Biochemist: The target is a CMP/dCMP-type deaminase domain-containing protein from Alphaproteobacteria, possibly just one domain of it: MPEILTGTAKEQAQMWLQAAGNAACHSACLRRKCGSVLLSEGGEIYAEDVNKLPRGAEAHCNPYQLGQGFKSDKACCVHAEQRSILQALQKGQKVEGSTMVFASVDDAGNRLQSGRPYCTICSKMALESGVKYWILEHAEGITRYEALEYNKLSFEYNGD

The starting binder is a nanobody, numbered sequentially along its chain: QVQLQESGGGLVQPGGSLRLSCAASGRTDGTPYMSWFRQAPGKEREFVAVAFRKSGRTFYADSVQGRFTVSRDDAKNTVYLQMNSLKPEDTAVYYCAIGVLTGDPTSKLYWGQGTQVTVSA

The two are predicted to dock like this:
Amino acid sequence: MPEILTGTAKEQAQMWLQAAGNAACHSACLRRKCGSVLLSEGGEIYAEDVNKLPRGAEAHCNPYQLGQGFKSDKACCVHAEQRSILQALQKGQKVEGSTMVFASVDDAGNRLQSGRPYCTICSKMALESGVKYWILEHAEGITRYEALEYNKLSFEYNGD
Amino acid sequence: QVQLQESGGGLVQPGGSLRLSCAASGRTDGTPYMSWFRQAPGKEREFVAVAFRKSGRTFYADSVQGRFTVSRDDAKNTVYLQMNSLKPEDTAVYYCAIGVLTGDPTSKLYWGQGTQVTVSA
């Protein structure tokens, strides 16, 4: 079951969400500005990254002309979560036991509340790399997910 | 096992500056970050600033971005908070907190006792 964080755990997560939001501010994406931080078991930052076009790729989507059948796997950008995992692995970091912290921001840089877990590609990459937890900021509170629960929920997702 | 001692609080006029210090003693060689929080009367304790050890990265709450600077002196196991352009809404008890190396990043911070900062005319 996802856990709404309270007390000291909530206070720690506020720090990590600020770091993820800071990364998100650097996104050039017109649709959504997303950032993530991948934390070691001890709370050190392994990676921080933002949603961004793949190296050398041209944009193949126009967020203002998306059709009714648009699927997230057709988005042009690599997700911040995916990029953080790749960055950590490229640096030779041991991702096993890590925590993925995700945030998005509006155009003014204010953190937005996150939607429910939806990205099955991110959840599969997190599981395969050894990510243990996810932290998202929801209206009801900062929420921690075990990676298996996040994966299950991402397949149950029915909309934005 | 780890003890934290804050200092440098006090009374200051709006627009003024203060520098807080937090000295850590005991077993500190595995702490990944040192941070500052604050609590105003009747409010929840809120994040102010953090300095990560290995990366050297620093992050700030939006309300203090550009006015406060966190830094570390690792030789002295001390974290500092330079507070400039102080406003009445910065009035609070300021707490130093350090993380520990554990398998559960949501469970443990060591806290200092706090130091009062009051910004009033």
């Amino acid at each position: 079951m996802p856990e709404i964080l309270t007390g000291t755990a909530k206070e720690q997560a506020q720090m990590w969400l600020q770091a993820a939001g800071n990364a998100a501010c650097h996104s050039a994406c017109l649709r959504r500005k997303c950032g993530s931080v991948l934390l070691s078991e001890g709370g050190e930052i392994y990676a921080e990254d933002v949603n961004k076009l793949p190296r050398g790729a041209e944009a193949h989507c126009n967020p203002y002309q998306l059709g009714q059948g648009f699927k997230s796997d057709k988005a042009c950008c690599v997700h911040a979560e995916q990029r953080s995992i790749l960055q950590a692995l490229q640096k030779g970091q041991k991702v096993e036991g890590s925590t993925m912290v995700f945030a998005s921001v509006d155009d003014a840089g204010n953190r937005l509340q996150s939607g429910r877990p939806y990205c099955t590609i991110c959840s599969k990459m997190a599981l395969e790399s050894g990510v243990k937890y996810w932290i998202l900021e929801h209206a009801e509170g900062i929420t921690r997910y075990e990676a298996l629960e996040y994966n299950k929920l991402s397949f149950e997702y029915n909309g934005d | 096992q780890v003890q934290l001692q804050e200092s440098g609080g006090g009374l200051v006029q709006p627009g003024g500056s203060l520098r807080l210090s937090c000295a850590a003693s005991g077993r500190t060689d595995g702490t990944p970050y040192m941070s500052w929080f604050r609590q105003a009367p009747g409010k929840e304790r809120e994040f102010v600033a953090v300095a990560f050890r290995k990366s050297g990265r620093t992050f700030y709450a939006d309300s203090v971005q550009g006015r406060f600077t966190v830094s570390r002196d690792d030789a002295k196991n001390t974290v500092y908070l330079q507070m400039n352009s102080l406003k009445p809404e910065d009035t609070a008890v300021y707490y130093c907190a350090i993380g520990v190396l554990t398998g559960d990043p949501t469970s443990k911070l060591y806290w200092g006792q706090g130091t009062q900062v009051t910004v009033s005319a």

Where do they meet?

Structural biologist: On the target's helical stretch from Thr8 to Asn22, its loop from Glu41 to Ile45, and its strand residue Glu48. The nanobody uses both CDR and framework residues. The structures are models, so every binding effect we discuss is a prediction too.

Biochemist: Take Phe59→Ile/Lys108→Met. Phe59, in CDR2, rests against the target's Ala19, Asn22 and Ile45, while Lys108, in CDR3, grazes its Thr8 and Gln12.

Structural biologist: The pair ranks far worse than the start, with no reliable binding pose. Branched isoleucine may fit poorly where a flat ring lay, but either swap could be responsible.

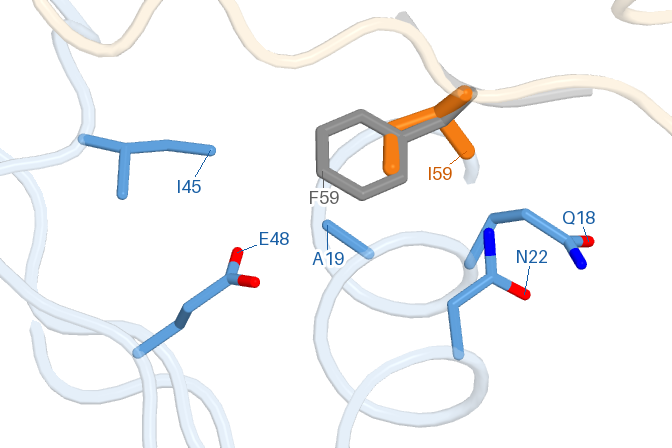
Phe59→Ile near the target's Ala19, Asn22 and Ile45, with the old side chain gray, the new one orange and target residues blue. These views use one predicted model apiece and draw its polar contacts as dashes; only those that persist from model to model count as bonds in the text.

Biochemist: What about Arg57→Tyr? That CDR2 arginine forms a salt bridge with the target's Glu48.

Structural biologist: It underperforms in silico, and its placement is uncertain. Tyrosine has no positive charge to offer the carboxylate, which probably explains the loss.

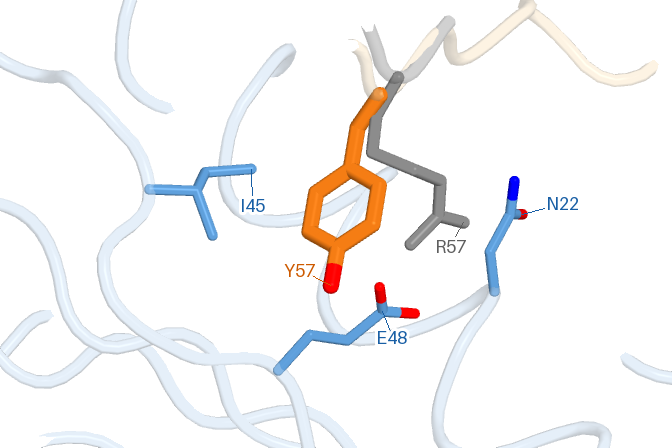
Arg57→Tyr beside the target's Asn22, Ile45 and Glu48.

Biochemist: And Phe59→Leu, replacing the ring that covers the target's Ala19, Asn22 and Ile45?

Structural biologist: That is predicted to be neutral. Leucine retains only the Ala19 contact, so a smaller hydrophobic side chain seems adequate here. The starting design remains the running best.

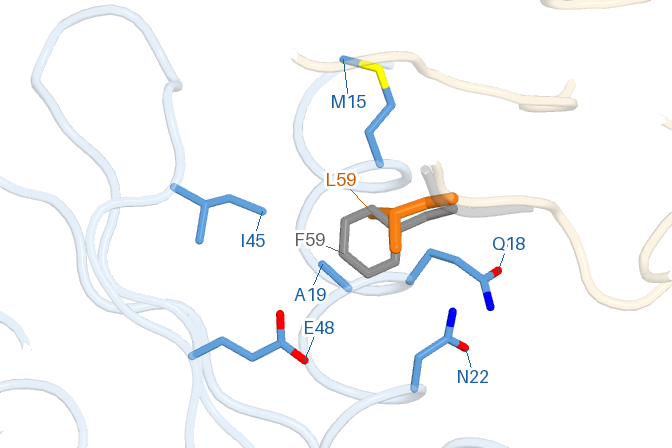
Phe59→Leu among the target's Ala19, Asn22 and Ile45.

Biochemist: How does Lys108→Thr fare? The lysine only brushes the target's Thr8 and Gln12.

Structural biologist: It ranks better and becomes the running best. Threonine makes no lasting contact with the target, so the interface offers no direct explanation. A short, branched side chain might help CDR3 hold its shape.

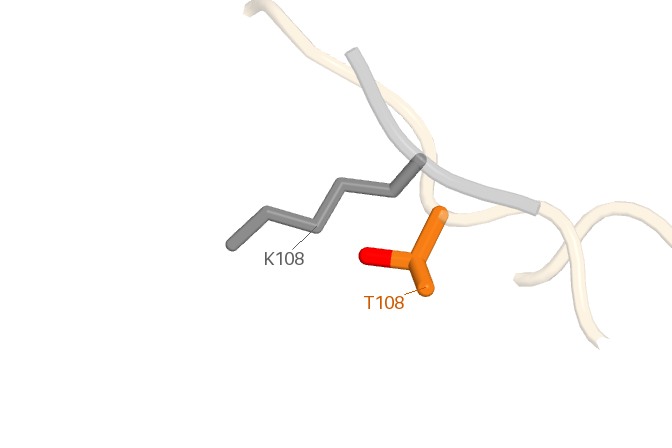
Lys108→Thr, with no target residue near enough to draw.

Biochemist: With Thr108 carried forward, consider Lys54→Arg in CDR2. The lysine lies against the target's Glu44.

Structural biologist: Predicted affinity is about unchanged. Arginine keeps that packing and adds a hydrogen bond to the target's Gln93, but an exposed bond competes with water and may be worth little. Lysine stays.

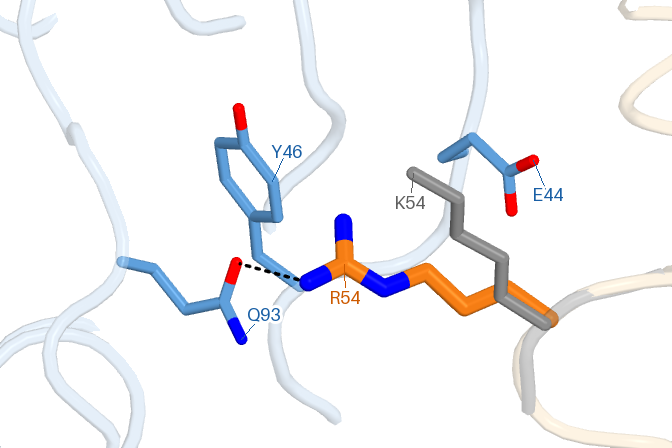
Lys54→Arg near the target's Glu44, Tyr46 and Gln93.

Biochemist: Now Pro32→Arg/Val50→Leu. In CDR1, Pro32 meets the target's Glu44, and in CDR2, Val50 meets its Met15.

Structural biologist: Together they are computed to be strongly unfavorable, leaving no dependable pose. Arginine might seem suited to an acidic loop, but both swaps add bulk at existing contacts. Crowding at either place is plausible.

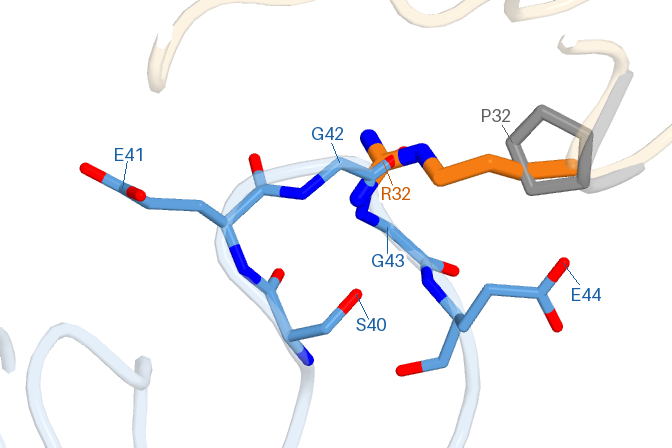
Pro32→Arg overlaid on the earlier design's pose, by the target's Glu41, Gly42, Gly43 and Glu44.

Biochemist: What does Thr102→Val do? This CDR3 threonine has no persistent contact with the target.

Structural biologist: It ranks far below the running best, and the complex cannot be modelled with confidence. The swap merely trades a hydroxyl for a methyl, and the contacts don't explain why that matters in this design.

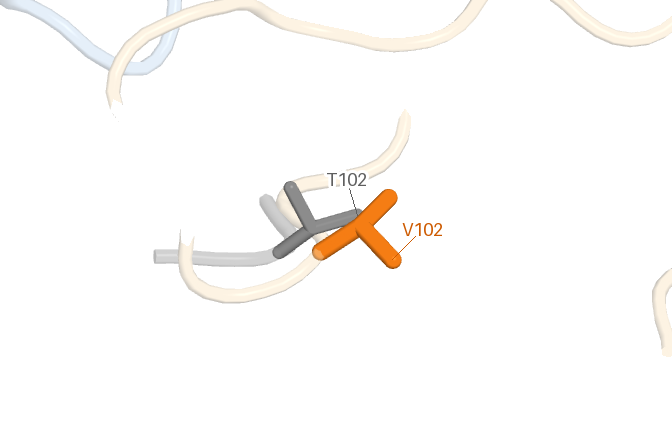
Thr102→Val, with no target residue within drawing range.

Biochemist: Then Pro32→Ala/Arg57→Ser, changing the proline against the target's Glu44 and the arginine paired with its Glu48?

Structural biologist: Predicted affinity is lower. Alanine still touches Glu44, and serine hydrogen-bonds to Glu48, but the salt bridge is gone. That fits the tyrosine result at 57, although losing proline's rigidity could also contribute.

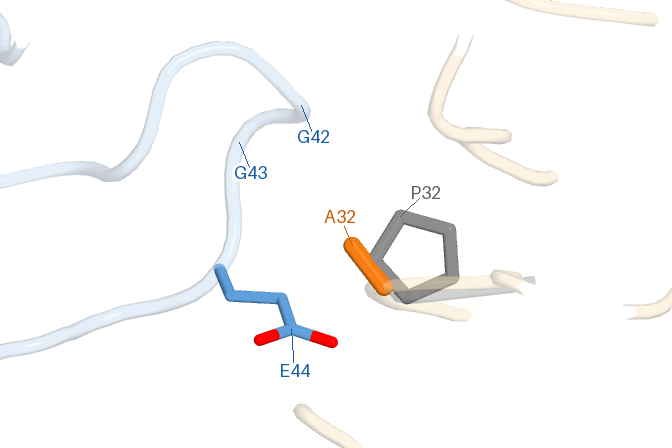
Pro32→Ala beside the target's Gly42, Gly43 and Glu44.

Biochemist: Leu109, in CDR3, nestles against the target's Thr8 and Gln12. What happens with Leu109→Ala?

Structural biologist: It is predicted to be highly deleterious, and no credible pose emerges. A methyl group is probably too short to cover that patch of helix.

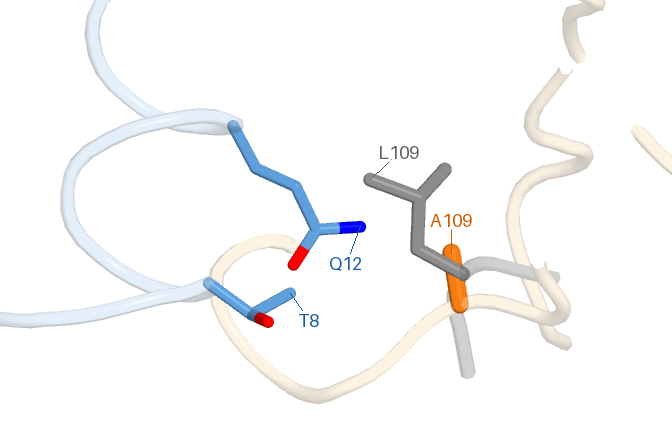
Leu109→Ala facing the target's Thr8 and Gln12.

Biochemist: And Leu109→Tyr, at the same contact with Thr8 and Gln12?

Structural biologist: This also underperforms badly in silico, without a settled pose. Since smaller and larger side chains both fare poorly, the spot appears to favor leucine's size and shape.

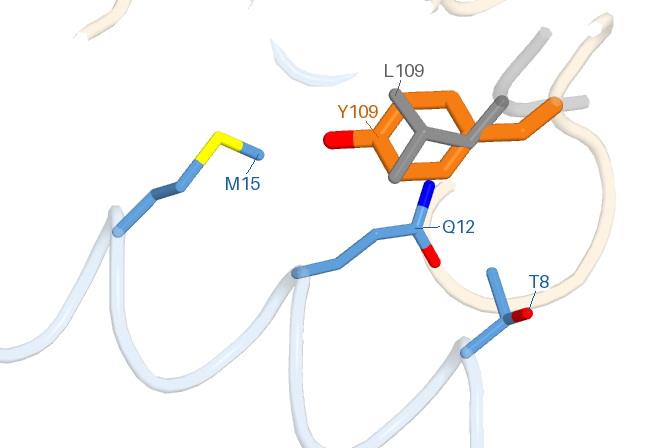
Leu109→Tyr near the target's Thr8, Gln12 and Met15.

Biochemist: What about Pro32→Trp by itself, where proline touches the target's Glu44?

Structural biologist: The design ranks much worse, and its docking is unresolved. Here the effect belongs to position 32 alone. The indole may be too large to sit against the target's loop, or CDR1 may miss the constraint of proline.

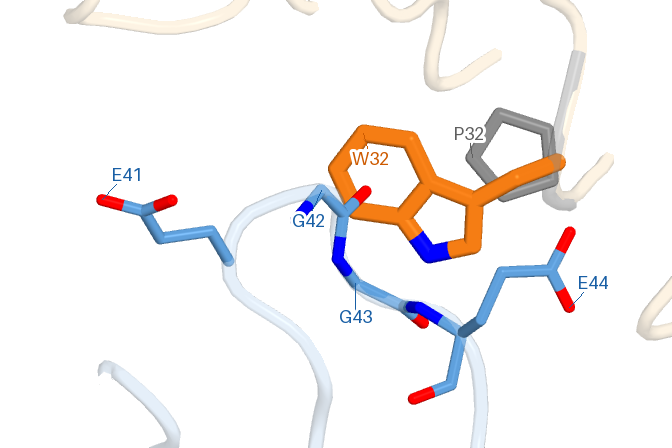
Pro32→Trp superimposed on the earlier design's pose, beside the target's Glu41, Gly42, Gly43 and Glu44.

Biochemist: Consider Pro105→Tyr in CDR3. That proline leans on the target's Glu41.

Structural biologist: It outperforms the running best in silico and takes its place. Tyr105 packs against the target's Lys94 and makes a backbone-to-backbone hydrogen bond with its Gly42. The binder's Ser107 also gains a bond to the Gly42 backbone, while its Leu101 loses contact there. Proline has no amide hydrogen and restricts the chain, so replacing it may let CDR3 pair with this loop.

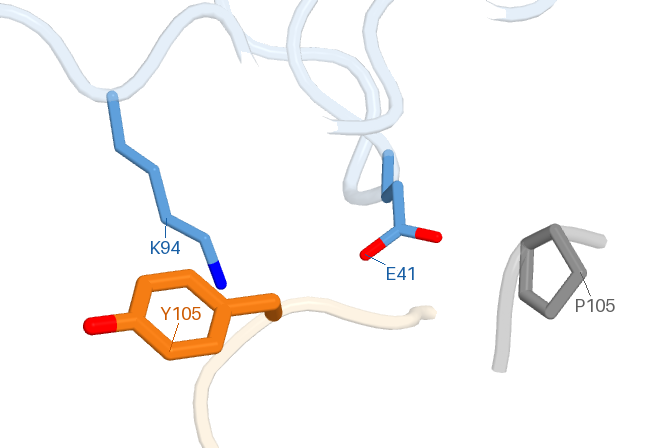
Pro105→Tyr near the target's Glu41 and Lys94, with the old binder laid onto the new pose.

Biochemist: On top of Tyr105 and Thr108, take Pro32→Ile/Ser35→Trp, both in CDR1. Pro32 now contacts the target's Gly42 and Glu44, and Ser35 just skims its Met15.

Structural biologist: Predicted affinity is far lower, with no trustworthy arrangement of the chains. Tryptophan could crowd Met15, and isoleucine could disturb the loop contact. Their effects cannot be separated.

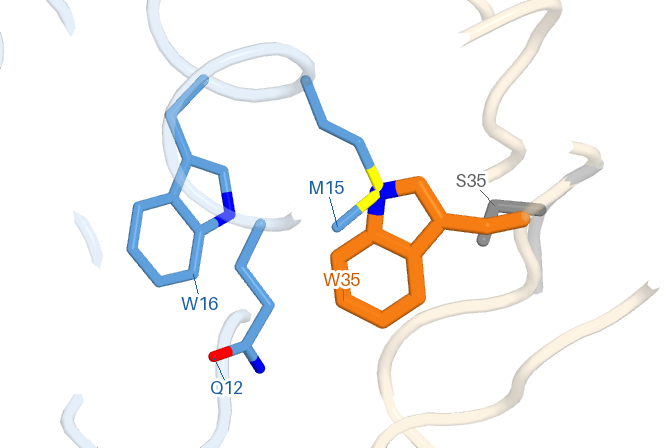
Ser35→Trp overlaid on the earlier design's pose, near the target's Gln12, Met15 and Trp16.

Biochemist: How about Tyr33→Gly/Phe59→Ser? Tyr33, in CDR1, hydrogen-bonds to the target's Gln12 and packs against its Met15 and Gly43. Phe59 still covers its Ala19, Asn22 and Ile45.

Structural biologist: That combination is computed to be very unfavorable and yields no convincing complex. Removing both rings probably strips away much of the hydrophobic packing. Leucine was tolerated at 59, but serine is smaller and polar, so we cannot pin this on Tyr33 alone.

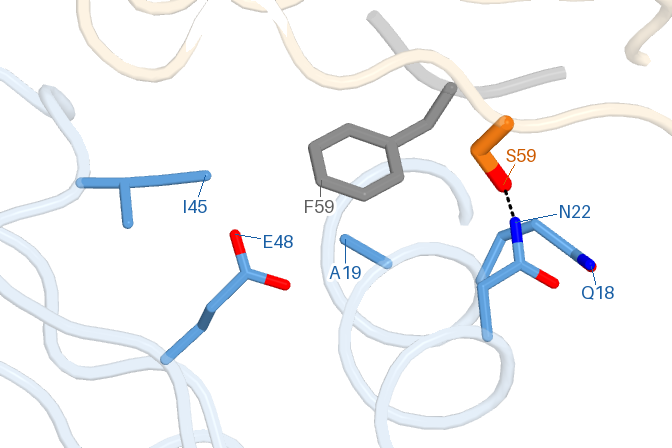
Phe59→Ser near the target's Ala19, Asn22 and Ile45.

Biochemist: Now Tyr105→Leu/Leu109→Lys. The tyrosine engages the target's Gly42 and Lys94, and the leucine its Thr8 and Gln12.

Structural biologist: The pair ranks far worse, and the binder finds no clear position. Leucine at 105 could in principle keep a backbone bond, and 109 has already proved sensitive. I suspect the lysine, though neither swap is isolated.

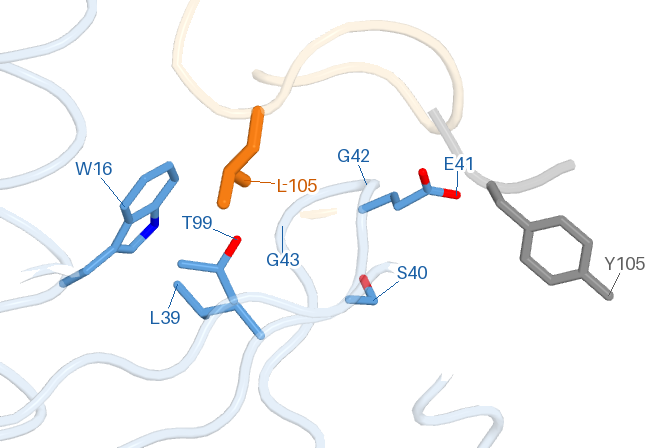
Tyr105→Leu placed on the earlier design's pose, near the target's Trp16, Glu41, Gly42 and Gly43.

Biochemist: What of Phe52→Tyr? This CDR2 ring sits against the target's Trp16 and Ile45.

Structural biologist: The swap is predicted to be severely deleterious, and the pose becomes unreliable. Only a hydroxyl is added, which suggests a snug hydrophobic site with no room or hydrogen-bond partner for it.

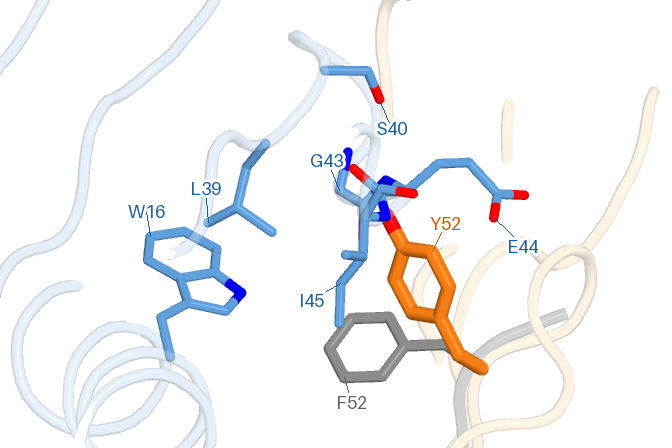
Phe52→Tyr superimposed on the earlier design's pose, by the target's Trp16, Leu39 and Ile45.

Biochemist: And Thr102→Val/Tyr105→Asp? Thr102 still has no regular target contact, while Tyr105 bonds to the target's Gly42 backbone and rests on its Lys94.

Structural biologist: This ranks better and becomes the running best. Val102 makes no stable contact either. Asp105 keeps the backbone bond to Gly42 but loses the Lys94 packing and sits near the like charge of the target's Glu41. The binder's Arg57 also gains packing against the target's Glu48.

The backbone bond may therefore matter more than the ring at 105. Still, the contacts don't fully explain the gain, and neither swap can take sole credit. Valine at 102 fared very poorly alongside Pro105, so its effect may depend on the rest of the loop.

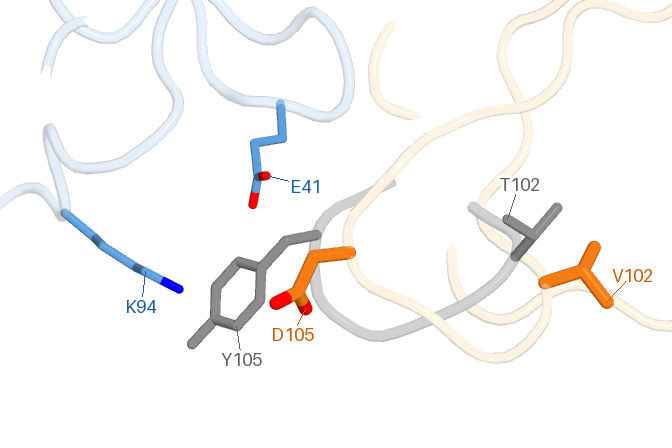
Thr102→Val/Tyr105→Asp, with the target's Glu41 and Lys94 drawn.

Biochemist: Which design is best overall?

Structural biologist: That one, carrying Thr102→Val/Pro105→Asp/Lys108→Thr relative to the start, all in CDR3. It ranks far better than the starting nanobody, with a moderately confident predicted interface. Its sequence is: QVQLQESGGGLVQPGGSLRLSCAASGRTDGTPYMSWFRQAPGKEREFVAVAFRKSGRTFYADSVQGRFTVSRDDAKNTVYLQMNSLKPEDTAVYYCAIGVLVGDDTSTLYWGQGTQVTVSA

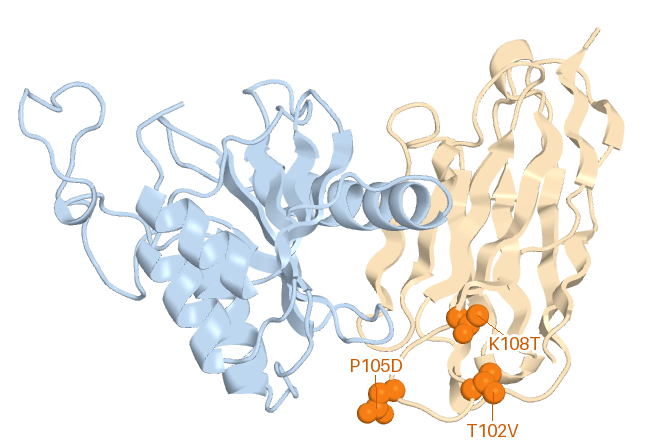
The whole final complex, with the target pale blue, the binder pale orange and side chains that differ from the start as orange spheres.

Biochemist: So what does this target want from a binder?

Structural biologist: The predictions favor closely fitted hydrophobic side chains: Phe52 against the target's Trp16 and Ile45, Leu109 against its Thr8 and Gln12, and phenylalanine or leucine at 59 over its Ala19. The binder's Tyr33, Phe47 and Val50 surround the target's Met15, though none is tested alone.

Positive charge appears useful at binder position 57, facing the target's Glu48, and lysine or arginine serves at 54. The framework adds untested salt bridges, from the binder's Glu44 to the target's Lys10 and from its Arg45 to the target's Glu11.

Along the target's glycine-containing loop, the models favor compact Pro32 and a residue at 105 that can pair its backbone with Gly42, as tyrosine and aspartate do. Threonine is preferred to lysine at 108, while valine at 102 is supported only together with Asp105. The predictions argue against bulk at 32, a hydroxyl on the ring at 52, losing the charge at 57, and shrinking or enlarging Leu109.